Design review: a minibinder against Escherichia coli RhsE core protein

The target is RhsE core protein from Escherichia coli.

Target sequence: MKTAATPPSVTITRPADTGNGFDGRTQRYHHDLTGKLIRSEDEGLVTHWHYDEADRLTHRTVNGETAERWRYDERGWLTDISHISEGHRVAVYYGYDEKGRLTGERQTVHHPQTEALLWQHETRHAYNAQGLANRCIPDSLPAVEWLTYGSGYLAGMKLGDTPLVEYTRDRLHRETLRSFAVMNSPPLIPLPGSYRAST

Starting binder: SEEEFEIRYIIRDVLRIFDILMREFGDDDDDPPPPFGPNGRISKSEAIEIAKEILRVWLNALGVDEDDIDEIEDELVDSLNN

This is the structural model for those sequences.
Amino acid sequence: MKTAATPPSVTITRPADTGNGFDGRTQRYHHDLTGKLIRSEDEGLVTHWHYDEADRLTHRTVNGETAERWRYDERGWLTDISHISEGHRVAVYYGYDEKGRLTGERQTVHHPQTEALLWQHETRHAYNAQGLANRCIPDSLPAVEWLTYGSGYLAGMKLGDTPLVEYTRDRLHRETLRSFAVMNSPPLIPLPGSYRAST
Amino acid sequence: SEEEFEIRYIIRDVLRIFDILMREFGDDDDDPPPPFGPNGRISKSEAIEIAKEILRVWLNALGVDEDDIDEIEDELVDSLNN
């Protein structure tokens, strides 16, 4: 698990052709000898991308100030990402089981001056014996659970104690009946994703 | 505000569930169609409907106003279709 997180939403593309120059805006991209992006320029905004000895992205600076940071544990697994958003320090922390599967995600927001924790939320994930993620458990909200059978065929989904969807399959594992939980009045005409598989 | 952070986080969790559904149970362009019924997969349209239901239940649990829920749901659907 040594893959570095990619920079947020910036796509490394071929340099813009001259057509983009008419609006007076040019973007420049500079790479090191191994092909990694190390510097970008957008008008007066200079961004540098920094890497560790394992070529994993570790932080991004804008005009010399750290804007975003990626950290990794001894196994090379990404443990957290942090950045500044609207003056607040925002971070996401990742937890893993011994197989490297994501088991937890905690998001935090800290005050820009006092560094006091203003808000946090954790979502946990569980896995079945086949290794399929089968529960998503956000703090203080009903959990979403996948119900599977056999080698991982979907039998249904629950939201808390309430069924969301239930499937009936024949002995060839082909779906023969599908139903959705109704949270509101049933529609007079079935929704595009609501139908029964009949044979 | 605290509610605004909660809503953003809920949307992220719903998007993650949608991605799981499509990755684990979504249609595979390389699979041949089965002779009867669906191939045991979920269409994108079905996954969107499931995501909408989860979003509504979670936002209701936070006490978000119904008109705001409708707006957030529309934005989610737009995001999933693009």

Every structure and binding outcome here comes from prediction, and none has been measured.

The first mutant changes F to W at position 5 and R to Y at position 16, in the binder's first helix. F5 rests on target V109 and W119, and R16 forms a salt bridge with target E105. As a result of these mutations, predicted affinity rises, and this becomes the current lead. W5 additionally reaches target H88 and L118, Y16 lies against target H125 and C136, and binder R12 takes over the salt bridge. Broader aromatic coverage probably helps, though neither mutation is tested alone.

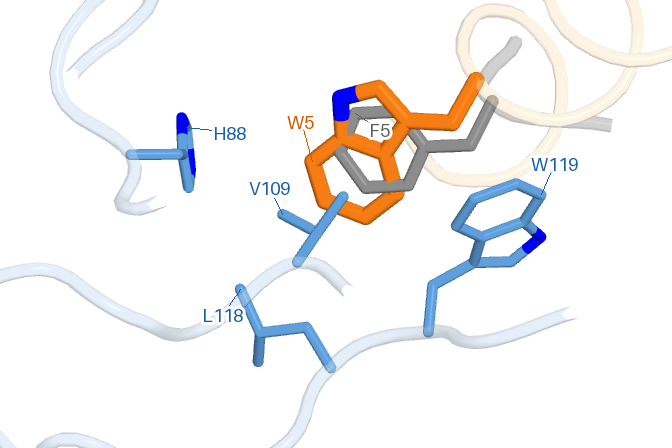
F to W at position 5, with the old side chain gray, the new one orange, and target H88, V109, L118 and W119 blue. Only one of the repeated predictions is pictured each time, with dashes for its possible hydrogen bonds; the text follows the consensus of the predictions, so the two can differ.

Next come E to M at position 6 and, in the second helix, I to V at position 50. E6 hydrogen-bonds to target W119, and I50 touches target M157. This mutant's predicted binding is on par with the current lead's, so it is set aside. M6 meets target W119 and H121, and V50 adds target F180, perhaps offsetting the lost hydrogen bond.

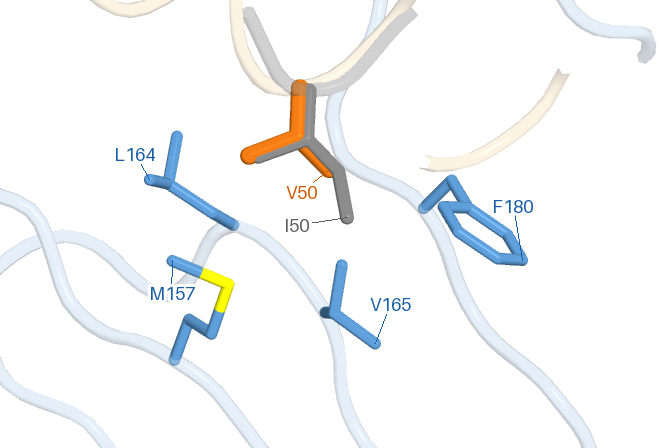
I to V at position 50, near target M157, L164, V165 and F180.

P to E at position 32 and F to L at position 36 alter loop residues with no stable target contact. This binder should bind as avidly as the current lead, which stays. Neither replacement engages the target, which likely explains the tie.

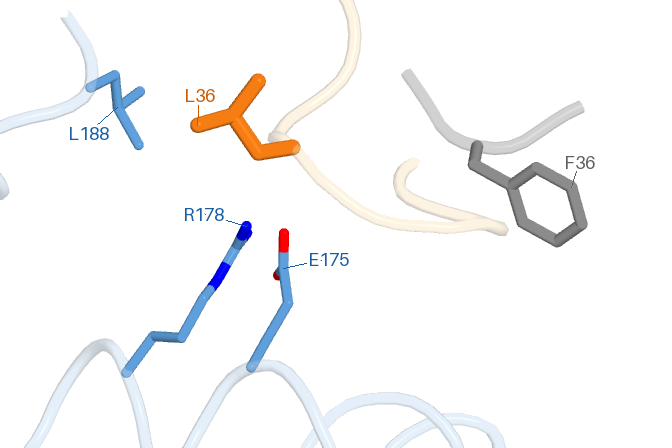
F to L at position 36, with the old binder overlaid on the new pose, near target E175, R178 and L188.

Another mutant combines I to H at position 10, F to L at position 25, P to Q at position 35 and W to M at position 58. In the first helix, I10 touches target L141, and F25 touches target W146, T148 and L154. Loop residue P35 has no lasting contact. In the second helix, W58 sits among target P138, L141, P142, V144 and L159, hydrogen-bonding to the P142 backbone. Predicted affinity falls sharply, and the mutations are dropped. The binder can no longer be placed reliably, so its new contacts are unknown. Lost hydrophobic packing is a plausible cause, but no single mutation can be blamed.

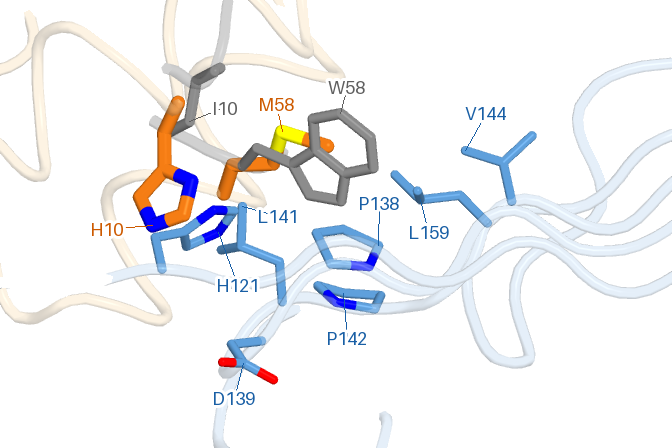
W to M at position 58 and I to H at position 10, near target H121, P138, L141, P142, V144 and L159.

The next mutations are R to K at position 12, N to D at loop position 39 and, in the second helix, A to Q at position 61 and L to A at position 62. R12 pairs with target E105, N39 grazes target Y153, and target L141 meets L62 and, faintly, A61. Modelled binding is stronger, making this the current lead. K12 keeps the salt bridge and also lies against E105, D39 settles on Y153, and Q61 reaches target P142, while A62 only skims L141. The added packing may outweigh what is lost, but the credit cannot be divided.

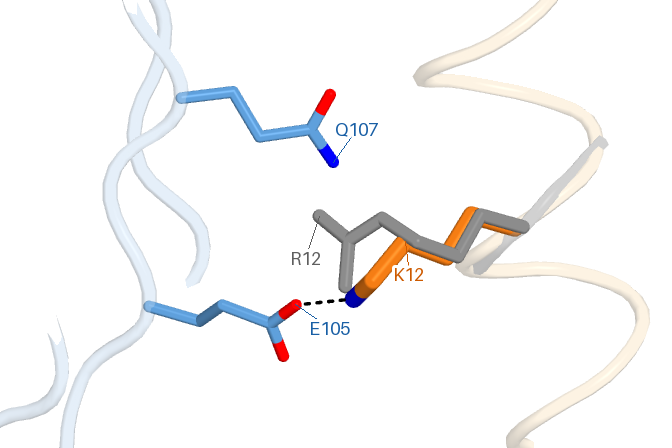
R to K at position 12, beside target E105 and Q107.

I to V at position 20 shortens a first-helix residue resting on target W146, while D to S at position 27 alters a loop residue without a target partner. The mutant should bind about as well as the current lead and is not kept. V20 still reaches W146 and S27 remains unengaged, suggesting that the smaller hydrophobic side chain suffices.

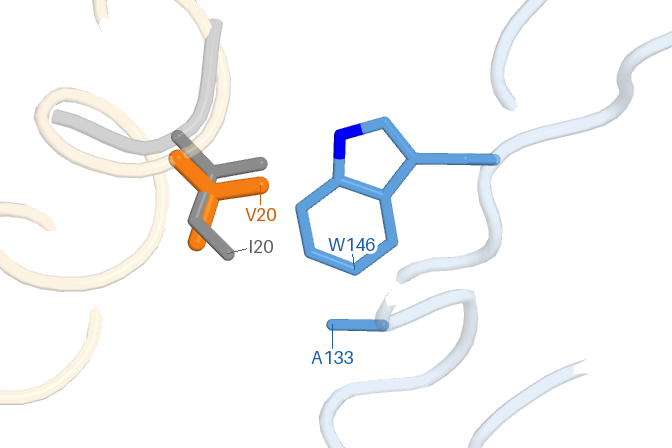
I to V at position 20, beside target A133 and W146.

K to R at position 12 is paired with E to K at position 53, in the second helix. K12 bridges to target E105, and E53 lies against target L164 and V182. Predicted affinity is neither gained nor lost, and the current lead stands. R12 keeps the bridge, touches target V92 and hydrogen-bonds to target Y94, while K53 makes only glancing contacts. The effects may cancel, or both may be small.

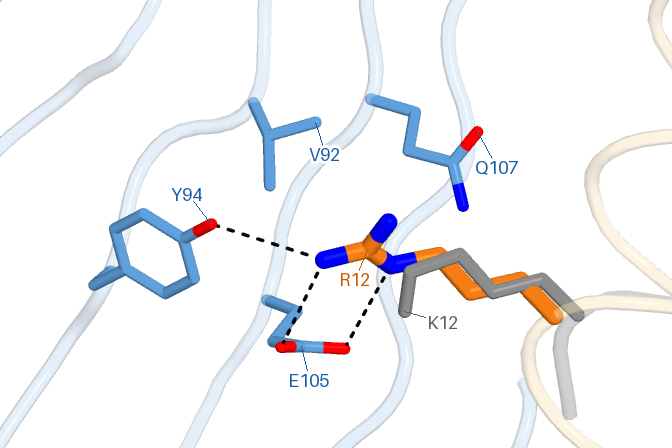
K to R at position 12, near target V92, Y94, E105 and Q107.

Earlier mutations are then combined: E to M at position 6, K to R at position 12, I to V at position 20 and F to L at position 36. E6 hydrogen-bonds to target W119 and H121, K12 and I20 meet target E105 and W146 respectively, and F36 is unengaged. Computed binding matches the current lead's, so none is adopted. M6 trades its hydrogen bonds for packing that extends to target L141, R12 again reaches target V92 and Y94, and V20 adds target A133. These extra contacts apparently bring little net benefit.

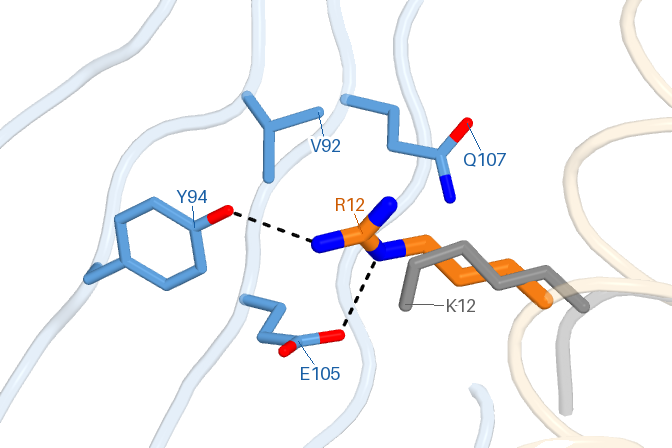
K to R at position 12, with target V92, Y94, E105 and Q107.

K to R at position 12 now accompanies E to Q at position 24, in the first helix. K12 pairs with target E105, and E24 brushes target L132. This binder should hold the target as tightly as the current lead, which remains. In a shifted pose, R12 keeps the bridge, and Q24 rests on target L132 and A133, hydrogen-bonding to the latter's backbone. That bond may merely replace one to water.

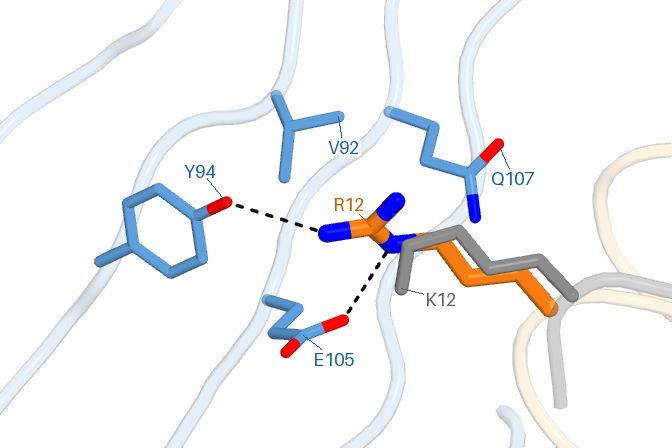
K to R at position 12, among target V92, Y94, E105 and Q107.

Y to N at position 9 comes with three loop mutations: F to I at position 36, P to E at position 38 and D to Y at position 39. In the first helix, Y9 packs widely around target W119 and H121 and hydrogen-bonds to target E122, T123 and D139. F36 is unengaged, P38 skims the target loop around R174, and D39 touches target Y153. Predicted affinity is essentially unchanged, and the current lead stays. The binder shifts, with N9 hydrogen-bonding to H121 and Y39 meeting target E175. The contacts do not explain why losing the Y9 ring is tolerated.

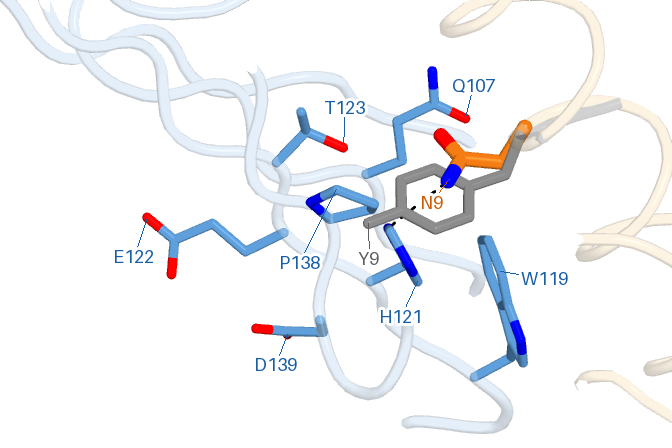
Y to N at position 9, near target W119, H121, E122, T123 and D139.

Another mutant carries D to P at position 13, G to A at position 37, I to V at position 42 and E to R at position 53. First-helix D13 hydrogen-bonds to target T123, loop residues G37 and I42 graze the target, and E53 touches target L164 and V182. Its modelled binding is level with the current lead's, and it is set aside. All the replacements make only light contact. Proline usually strains a helix, but the pose moves and binder Y9 finds new hydrogen bonds to target D139 and S140, possibly compensating.

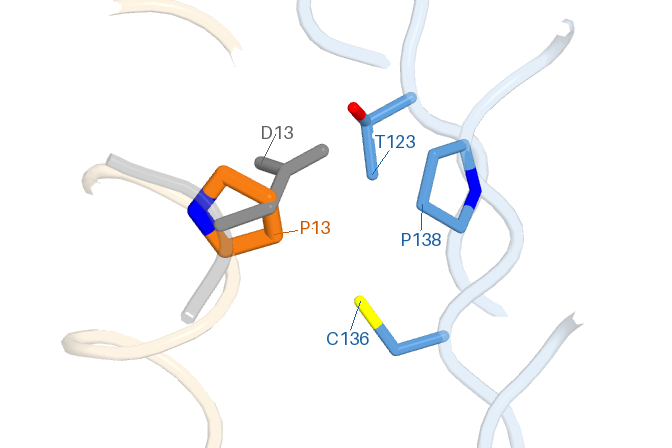
D to P at position 13, near target T123, C136 and P138.

D to A at position 13 is joined in the loop by F to T at position 36, G to L at position 37 and R to M at position 41. D13 bonds to target T123, F36 and G37 make little or no contact, and the R41 backbone bonds to target R178. The mutant should bind as avidly as the current lead and is not adopted. A13 loses the hydrogen bond, L37 leans on R178, and M41 keeps the backbone bond, which seems not to require arginine.

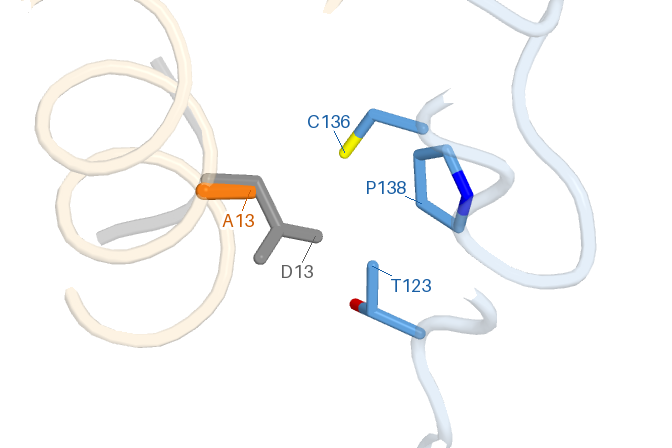
D to A at position 13, near target T123, C136 and P138.

E to Q at position 24 and E to K at position 53 are tried together. E24 brushes target L132, and E53 touches target L164 and V182. No affinity is predicted to be gained or lost, so the current lead holds. Q24 again bonds to the target A133 backbone, but binder E46 loses its salt bridge to target R178, perhaps an even trade.

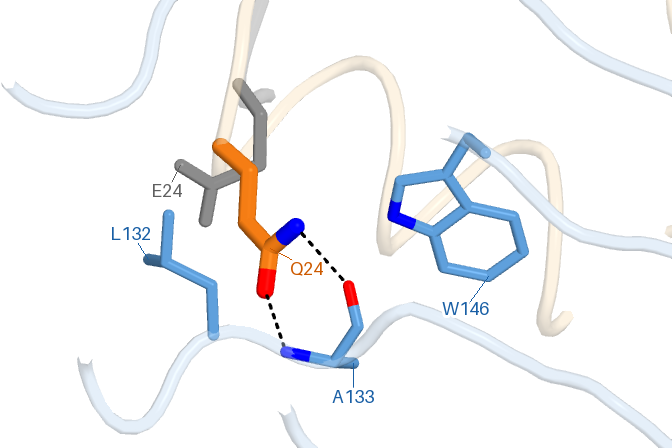
E to Q at position 24, beside target L132, A133 and W146.

The next mutant has K to R at position 12, F to L at position 36, G to T at position 37 and, in the third helix, S to D at position 79. Of the old residues, only K12 has a firm partner, target E105. Predicted binding is comparable to that of the current lead, which is retained. R12 leaves E105 for target Q107, while T37 hydrogen-bonds to target R169 and R178, which may make up for the bridge.

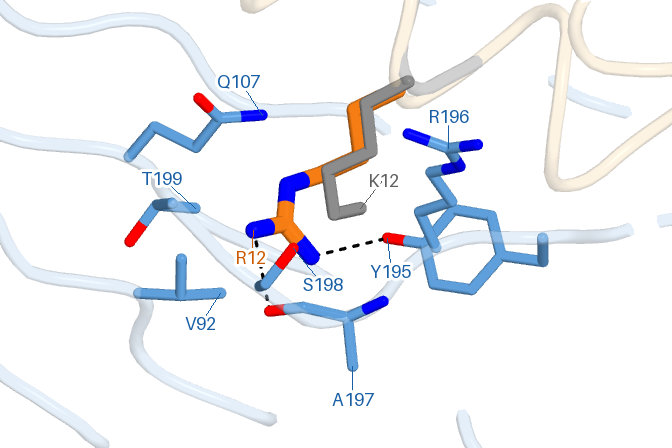
K to R at position 12, near target V92, Q107 and Y195.

I to W at position 17 and A to M at position 62 enlarge residues in the first and second helices. I17 sits against target C136 and V144, and A62 skims target L141. This binder should bind less avidly than the current lead and is dropped. W17 meets target V144 and W146, M62 rests on L141, and the pose shifts, costing binder Y9 its bonds to the target E122 and D139 backbones. The bulky tryptophan may displace the helix, though its effect is not isolated.

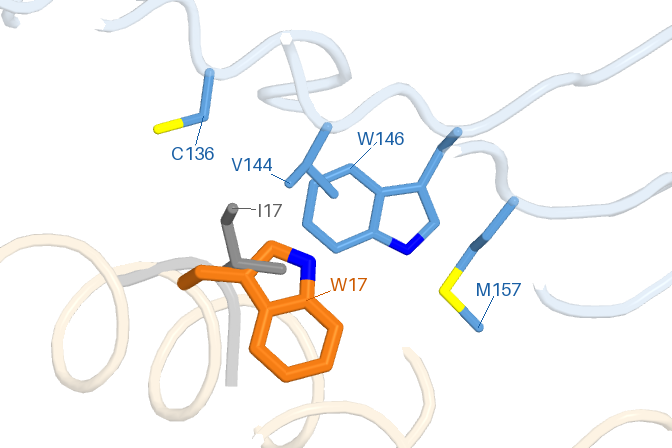
I to W at position 17, near target C136, V144, W146 and M157.

The best design overall carries W5, K12, Y16, D39, Q61 and A62. Its interface is modelled with confidence, and it is predicted to bind better than the starting binder.

Final sequence: SEEEWEIRYIIKDVLYIFDILMREFGDDDDDPPPPFGPDGRISKSEAIEIAKEILRVWLNQAGVDEDDIDEIEDELVDSLNN

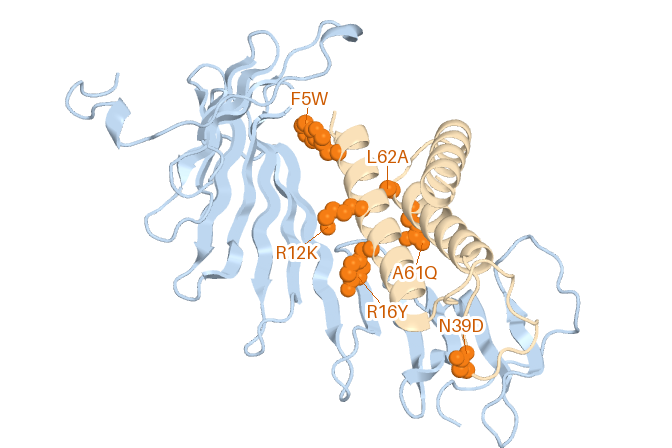
The final complex, with the target pale blue, the binder pale orange and side chains that differ from the start as orange spheres.

The predictions favor a broad hydrophobic face across two helices. Aromatics at binder positions 5 and 16, introduced together, cover the target strands around W119 and H125. Aliphatic residues at 10, 17, 20, 21, 50, 54 and 57 fill the middle, alongside F25 against target W146 and W58 against target P142. At the edges, the favored combination has a positive residue at 12 facing target E105, with D39, Q61 and A62. Much of the binder's loop tolerates change, as do positions 9, 13 and 53 in the combinations tried, and extra contacts alone do not ensure a gain. The predictions argue against stripping hydrophobic bulk from positions 10, 25 and 58 together, or enlarging 17 and 62 together.